The target was molybdopterin-guanine dinucleotide biosynthesis protein A from Actinomycetes.

Target sequence: MTGLVLAAGAGRRFGRPKAPVEFDGTRLVDRAVALLREGGCDRVVVVSGAVELAVPGAEVVPNPLWETGMGSSLRAGLTAIGEDDVVVVPVDMPWLGAEAVRRVAAAGSSLAVATYGGIRAHPVLLGADHHAGVIDSASGDAGARHYLRAHSHLVAEVPCDDTGSPRDVDRPEDLRP

Starting minibinder sequence: MSKFNKKLLKKILKKLEEELKKGASEIRNAYFDAMADPKVTPEMKAIIKKTFEELLPDTDAKI

Predicted structure:
């Protein structure tokens, strides 16, 4: 199983790319890689874009189309991974827990999403057979959501409320204690 | 009018989009904080979820 970190954005509202930003002494991108490994991913791919990243313990895949939105980044990541089941997390959710990764991976469905307060969020499991469909449907700022909506009967919704939070880092204030 | 400042228009439209995304992030984070709050009862959670879905129809926008 391969973990995928979406780390290509410019961090416009934050003021700079978020992937190299430190939280409690660790870069957000390194926290995301550690999360996926602790959650059971034996391979981790990081999609970069706005900033060059060196990420020990991960494969970095540059996305030259990062400015077009998350859809191109998800497409680049899935294309580079190929035939494996993929767990997707964005770089800007440092409060996700490794137990959520384990639950989503163990859901027994080829499509699964973590839920918090009954709302779909990350991590997201995309089984290998779904990659072509996700690649075809990803566009603009839409990653997997259109594909997941169209295949909702296959999507396992996995409660993860007690594992962490899918809150994101959007502004520097979001990192302050 | 075919004579308008396309560069200015793009700048304005981009600003509007950024302000919308800022508000959406704040509402989303407030929702998840509320759902994790031990003082929030199940009855309160139902009201909060309904309000959240009305404020952000695309609750899965980050996916």
């Amino acid at each position: 199983m391969t973990g995928l970190v979406l780390a290509a954005g410019a961090g416009r509202r934050f003021g700079r790319p978020k992937a190299p930003v430190e939280f409690d002494g660790t870069r957000l991108v390194d926290r995301a890689v550690a999360l996926l490994r602790e959650g059971g991913c034996d391979r981790v791919v990081v999609v970069s874009g706005a900033v060059e990243l060196a990420v020990p313990g991960a494969e970095v895949v540059p996305n030259p189309l990062w400015e077009t939105g998350m859809g191109s980044s998800l497409r680049a990541g899935l294309t580079a991974i190929g035939e494996d089941d993929v767990v997707v997390v964005p770089v800007d959710m440092p409060w996700l827990g490794a137990e959520a990764v384990r639950r989503v991976a163990a859901a027994g469905s080829s499509l699964a999403v973590a839920t918090y307060g009954g709302i779909r969020a990350h991590p997201v499991l995309l089984g290998a057979d779904h990659h072509a469909g996700v690649i075809d449907s990803a566009s603009g700022d839409a990653g997997a959501r259109h594909y997941l909506r169209a295949h909702s009967h296959l999507v396992a919704e996995v409660p993860c409320d007690d594992t962490g939070s899918p809150r994101d880092v959007d502004r520097p204030e979001d990192l302050r204690p | 009018m075919s004579k308008f400042n396309k560069k200015l228009l793009k700048k304005i439209l981009k600003k509007l989009e950024e302000e919308l995304k800022k508000g959406a992030s704040e509402i989303r984070n407030a929702y998840f904080d509320a759902m994790a709050d031990p003082k929030v009862t199940p009855e309160m959670k139902a009201i909060i979820k309904k309000t959240f879905e009305e404020l952000l129809p695309d609750t899965d926008a980050k996916i």

All the structures and binding effects described here were computed, not observed in experiments.

## Round 1

With Phe32Val and Glu53Thr, predicted binding came out much weaker than for the starting design. Phe32, on the binder's second helix, had rested against the target's Tyr116, Ile119 and Pro166, whereas valine reached only Pro166. On the third helix, threonine lost Glu53's faint contact with target Ile119. The shrunken hydrophobic contact seemed the likelier cause, though the replacements were not tested separately.

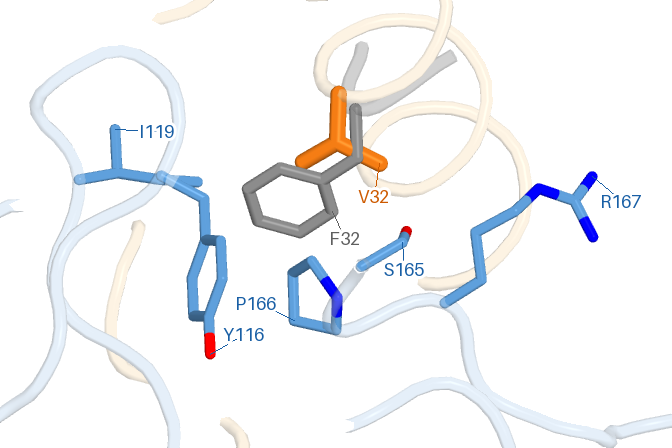
Phe32Val near target Tyr116, Ile119 and Pro166, with the old side chain gray, the new one orange and target residues blue. These views use one predicted model apiece and draw its polar contacts as dashes; the text follows the consensus of the predictions, so the two can differ.

## Round 2

Glu19Met was tried next, and modelled binding held about steady. Neither side chain at this first-helix position made a lasting contact with the target, which probably explained the indifference. The starting design remained the current lead.

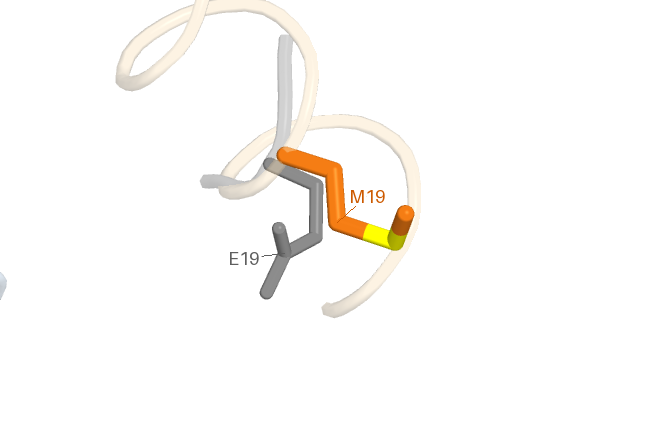
Glu19Met, with no target residue close enough to draw.

## Round 3

Thr59Ala made predicted binding stronger and was carried forward. In the binder's C-terminal loop, threonine had leaned on the target's Ile119, while alanine only grazed Ile119 and Arg120. Meanwhile, binder Arg28 gained a salt bridge with target Asp168. The smaller side chain may have let the binder settle more favorably.

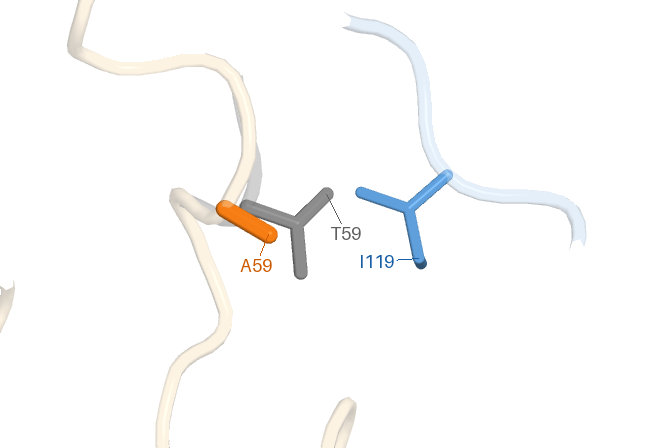
Thr59Ala beside target Ile119.

## Round 4

Given Arg28Ala and Phe52Trp, the variant was expected to fall far short of the current lead. Alanine on the second helix gave up the salt bridge to target Asp168, while tryptophan on the third lay against target Ile119 as phenylalanine had. Binder Ala61 also lost its backbone hydrogen bond to target Arg145. Removing the arginine was a plausible cause, but the larger ring could have contributed.

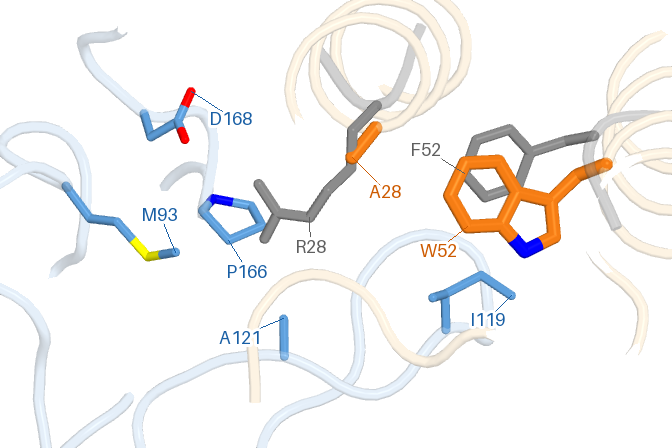
Arg28Ala and Phe52Trp with target Ile119, Pro166 and Asp168.

## Round 5

Asn29Gln in the binder was expected to lower affinity sharply. From the second helix, asparagine had lain against the target's Arg167 and hydrogen-bonded to both the backbone and side chain of Asp168. Glutamine kept only the backbone bond, and binder Phe32 slipped off target Ile119. The same amide, one methylene farther out, apparently no longer matched this target loop.

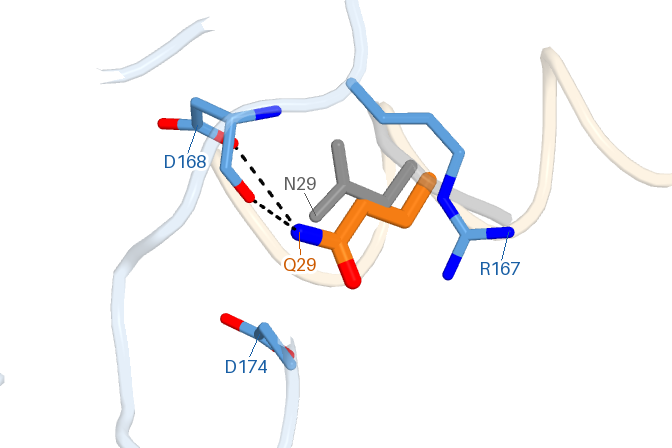
Asn29Gln beside target Arg167 and Asp168.

## Round 6

With Glu26Val, computed binding came out weaker than for the current lead. This second-helix glutamate had formed salt bridges with the target's Arg13 and Arg171, although it also sat near the like-charged Asp170. Valine made no stable contact, and the binder's first helix rearranged its contacts. The cost could have come from the lost charge or from valine's β-branched shape, which suits helices poorly.

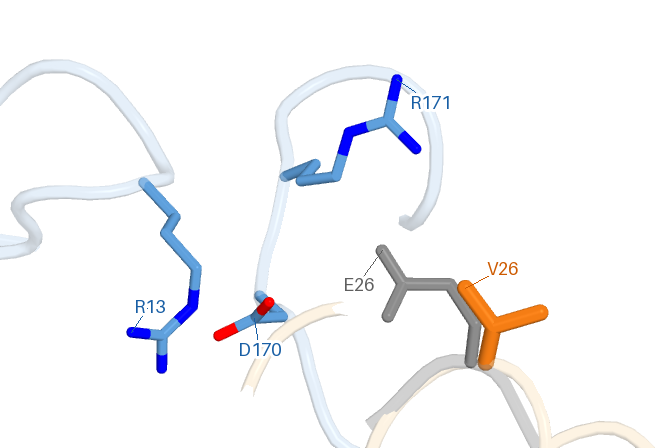
Glu26Val with target Arg13, Asp170 and Arg171.

## Round 7

When Lys62Asp was tried, modelled binding dropped steeply. Near the end of the binder's C-terminal loop, lysine had lain along the target's Met93 and formed salt bridges with Asp92 and Asp168. Aspartate lost all of this and put a negative charge beside Asp168, presumably turning attraction into repulsion.

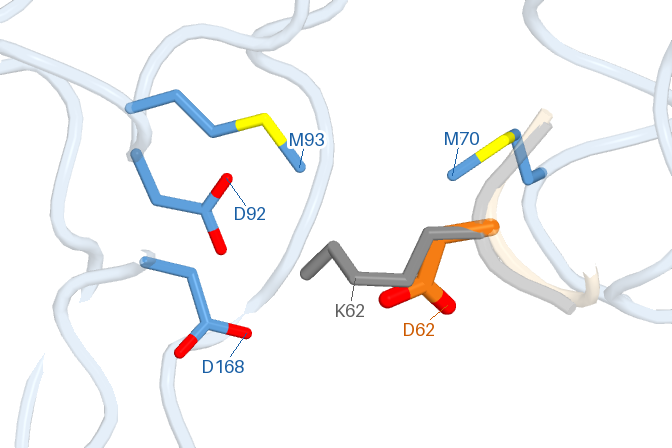
Lys62Asp with target Asp92, Met93 and Asp168.

## Round 8

Arg28Ser made predicted binding much weaker. Like alanine in round 4, serine could not reach the target's Asp168, and binder Ala61 again lost its backbone bond to target Arg145. This time the replacement stood alone, suggesting that the long, positive side chain mattered and might also help seat the C-terminal loop.

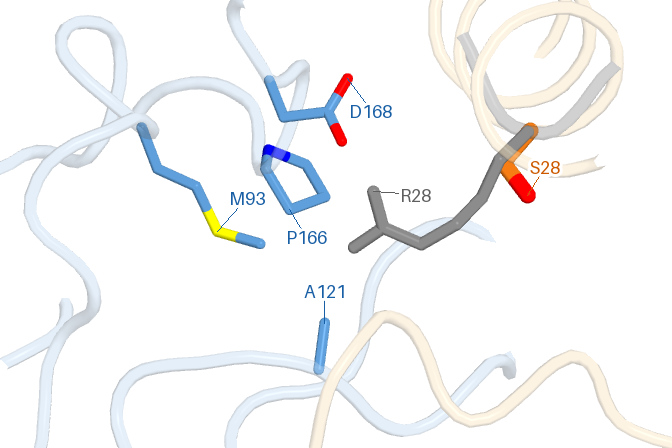
Arg28Ser with target Pro166 and Asp168.

## Round 9

Given Lys22Glu, the variant was expected to bind far less well than the current lead. On the first helix, Lys22 had made a backbone hydrogen bond with the target's Arg13. Glutamate instead lay against Arg13 and Arg171 and formed a salt bridge with the latter, but binder Glu26 lost its own bridge to Arg13. The neighboring glutamates may have competed, although the contacts did not explain so large a loss.

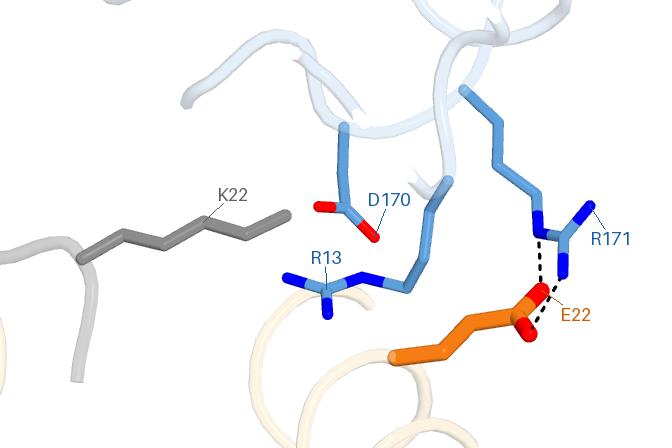
Lys22Glu near target Arg13 and Arg171, with the old binder laid onto the new pose.

## Round 10

Phe32Trp and Met35Gln, both on the binder's second helix, were expected to reduce affinity greatly. Tryptophan kept phenylalanine's contacts with the target's Tyr116, Ile119 and Pro166 and added Arg167, while glutamine stayed against Gly117. Farther away, binder Lys22 and Glu26 lost their bonds to target Arg13. The bulkier ring may have nudged the helix out of place, but neither replacement was isolated.

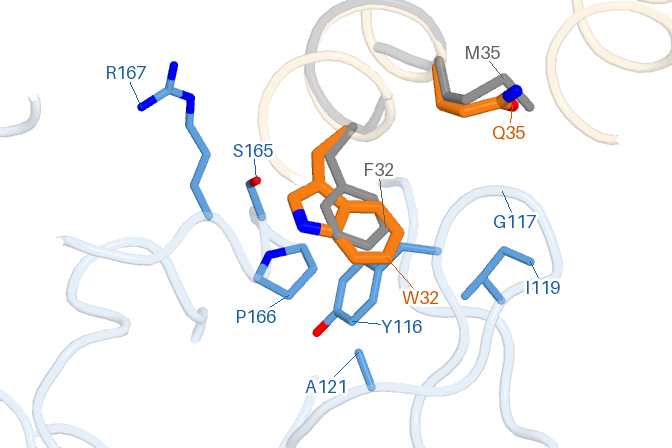
Phe32Trp and Met35Gln with target Tyr116, Gly117, Ile119, Pro166 and Arg167.

## Round 11

With Glu26Ala and Ala59Gly, predicted binding came out about equal to the current lead, which was retained. Ala26 lost the salt bridges to the target's Arg13 and Arg171, and Gly59 still just brushed Ile119. Binder Lys22 moved its backbone bond from target Arg13 to Arg171. Unless glycine compensated, Glu26's bridges were dispensable, and round 6 may have reflected valine itself, since alanine is comfortable in a helix.

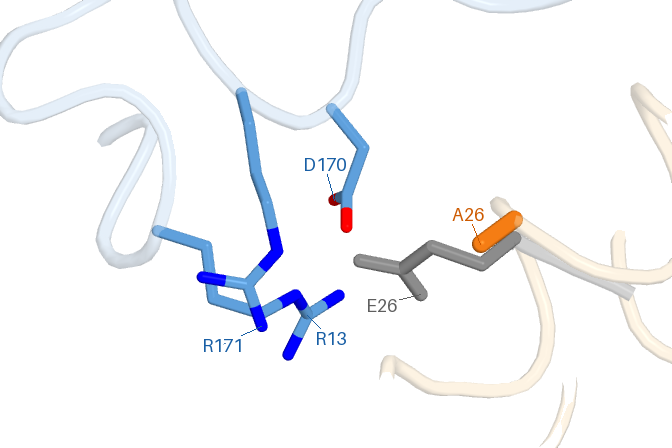
Glu26Ala with target Arg13, Asp170 and Arg171.

## Round 12

Asn29Trp and Asp58Glu were tried together, and modelled binding fell. Tryptophan spread over the target's Trp95, Arg167 and Asp174 and kept the bond to Asp168's backbone, but lost the one to its side chain. In the binder's C-terminal loop, Glu58 retained the salt bridge to target Arg149 and added Arg145. As in round 5, binder Phe32 left target Ile119, so the new contacts may not have repaid the loss of asparagine's fit.

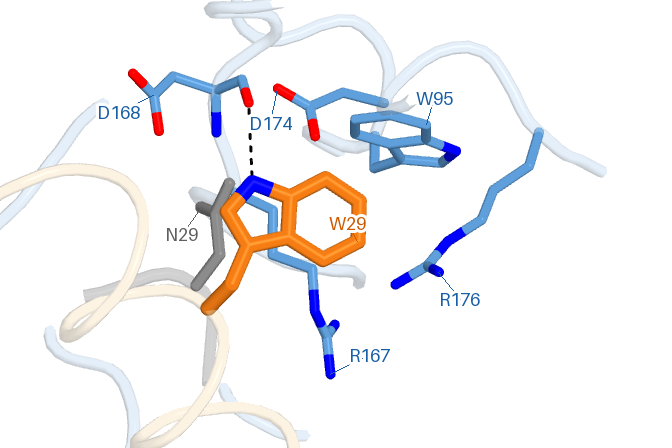
Asn29Trp with target Trp95, Arg167, Asp168 and Asp174.

## Round 13

Ala61Ser and Lys62Tyr made predicted binding much weaker. Serine lost the backbone hydrogen bond to the target's Arg145. Tyrosine only skimmed the target's Met93 and His122, with no charge to offer Asp92 or Asp168. Although serine's share was unknown, the result suggested that removing the lysine's charge could be costly even without reversing it.

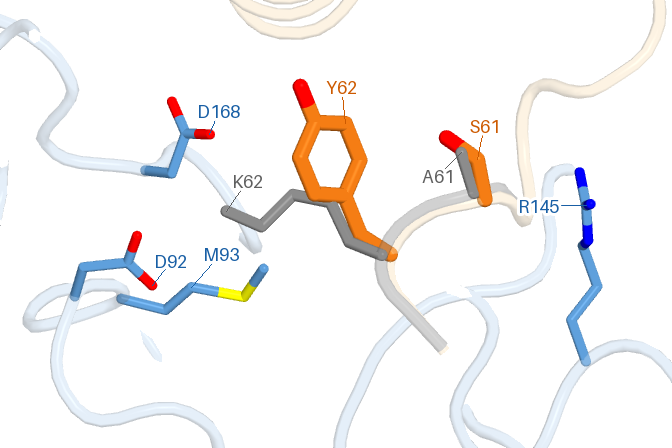
Lys62Tyr and Ala61Ser with target Asp92, Met93, Arg145 and Asp168.

## Round 14

Given Ala61Ile, the variant was expected to trail the current lead by a wide margin. Isoleucine pressed against the target's Val113, Arg120, Ala121, Val124 and Leu148, but the backbone bond to Arg145 disappeared. Much of that surface was where binder Ile63 sat in the current lead, so the new side chain may have pulled the loop out of register.

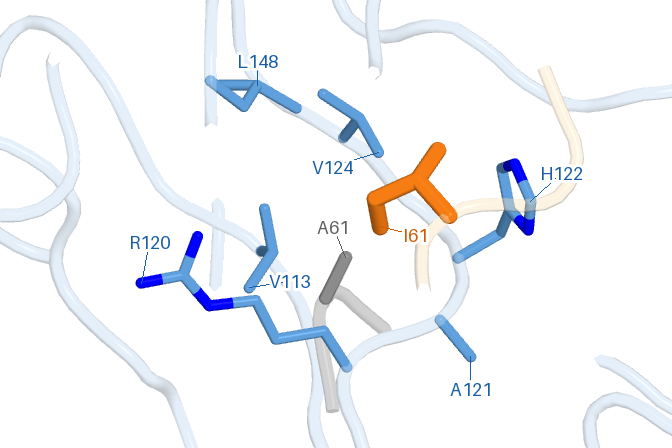
Ala61Ile near target Arg120, Ala121, Val124 and Leu148, with the old binder laid onto the new pose.

## Round 15

Arg28Phe and Ile63Ser in the binder were expected to lower affinity substantially. Phenylalanine traded the salt bridge with the target's Asp168 for a glancing contact with Ile119. The terminal isoleucine had nestled among the target's Arg120, Ala121, Val124, Ala144 and Arg145, making backbone-to-backbone hydrogen bonds with Gly143, Ala144 and Arg145. Serine bonded only to Ala142's backbone. This looked like a lost anchor, but round 8 showed that replacing Arg28 alone could cause a large drop.

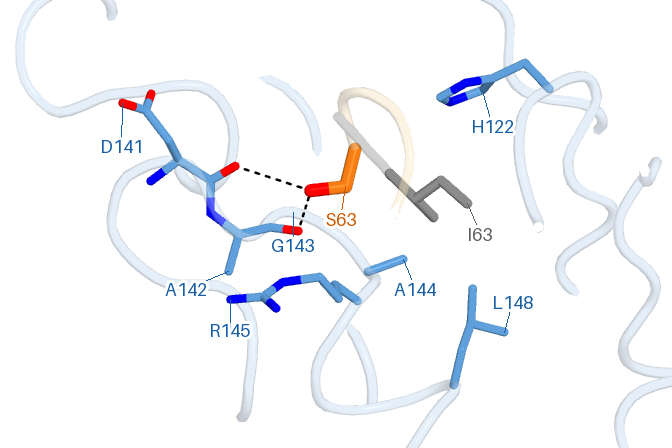
Ile63Ser near target Ala142, Gly143, Ala144 and Arg145.

## Round 16

With Tyr31Phe, computed binding came out about level with the current lead, and the replacement was not kept. Removing the hydroxyl from this second-helix residue cost a hydrogen bond to the backbone of the target's Gly117, but the ring still covered Gly117 and Ile119. The hydroxyl apparently added little.

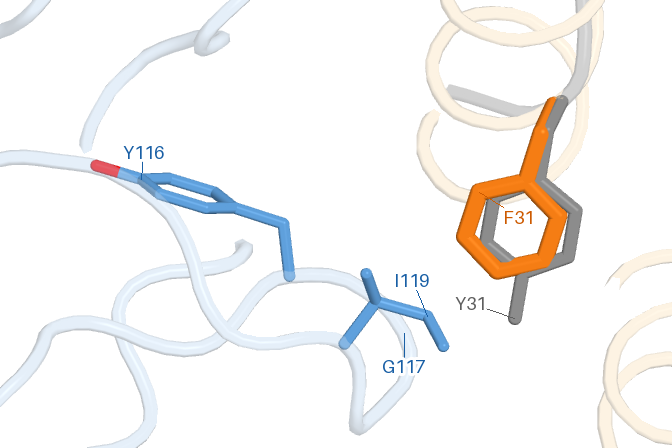
Tyr31Phe beside target Gly117 and Ile119.

## Round 17

When Met35Asn and Glu53Gln were tried, modelled binding rose, and both joined Thr59Ala in the current lead. Methionine had rested on the target's Gly117, whereas asparagine hydrogen-bonded to Asp161. Gln53 lay against target Ile119, as glutamate had in the preceding lead. The new hydrogen bond was the most visible explanation, but removing the charge at position 53 could also have helped.

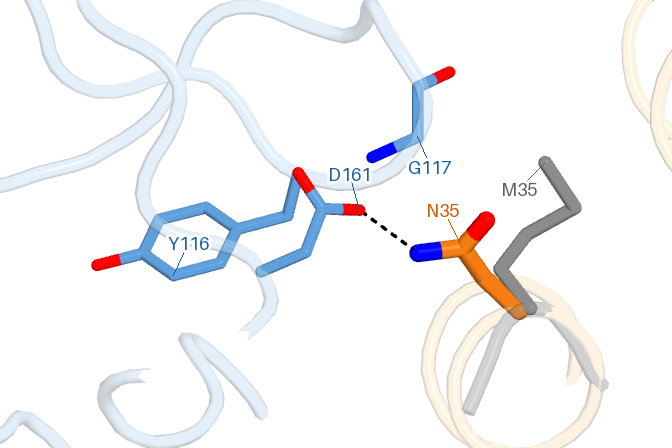
Met35Asn with target Gly117 and Asp161.

## Round 18

Tyr31Trp and Lys62Asn made predicted binding far weaker than for the current lead. Tryptophan still covered the target's Gly117 and Ile119, shifting its backbone partner for hydrogen bonding from Gly117 to Tyr116. Asparagine lost the salt bridges to target Asp92 and Asp168, and binder Ala61 released target Arg145. The outcome matched the other replacements of Lys62, though tryptophan's part was unresolved.

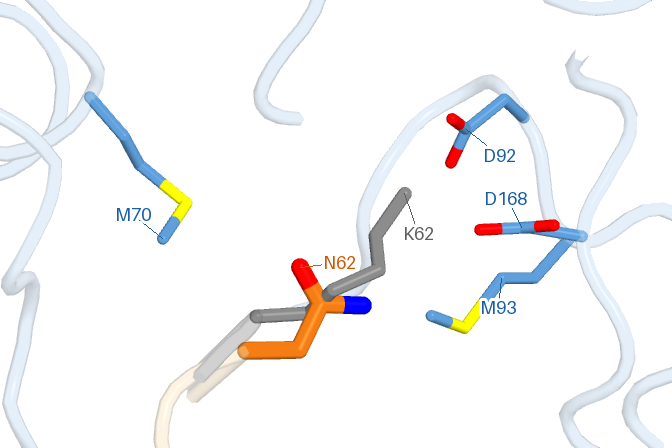
Lys62Asn with target Asp92, Met93 and Asp168.

## What the predictions favored

The best design came from round 17 and carried Met35Asn, Glu53Gln and Thr59Ala. It had a confidently modelled interface and was predicted to bind far better than the starting design.

Final sequence: MSKFNKKLLKKILKKLEEELKKGASEIRNAYFDANADPKVTPEMKAIIKKTFQELLPDADAKI

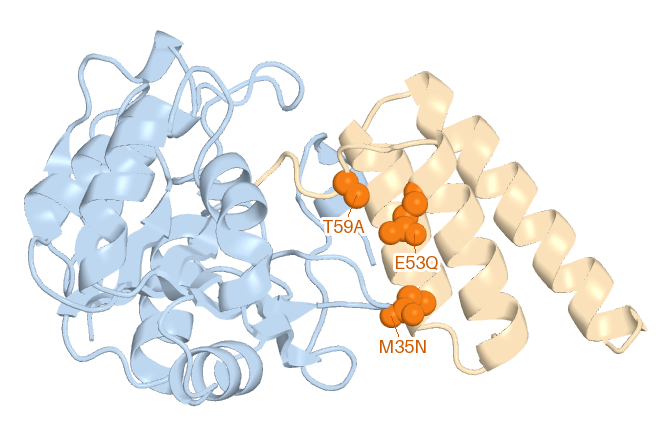
The final complex, with the target pale blue, the binder pale orange and the side chains changed from the start as orange spheres.

The predictions favored a binder gripping the target with its second helix and C-terminal loop. Around the target's Asp168, they called for long, positive side chains at binder positions 28 and 62, the latter also reaching Asp92, and a short asparagine amide at 29. The target's Tyr116, Gly117, Ile119 and Pro166 were suited by aromatic rings, with tyrosine or phenylalanine at binder position 31 and phenylalanine at 32 and 52. Asn35, reaching target Asp161, was favored together with Gln53.

In the binder's loop, the models preferred a small residue at 59 and alanine at 61. The best design also kept acidic residues at 58 and 60 facing target Arg149, and a hydrophobic Ile63 against target Val124 and Ala144, though these were never tested alone.

The changes to avoid were removing the positive charge at binder position 28 or 62, lengthening Asn29, and introducing glutamate at 22, valine at 26 or isoleucine at 61. Resizing Phe32 also looked unfavorable, though it was only tried alongside other replacements. Added contacts did not reliably improve predicted binding when they came at the expense of the existing fit.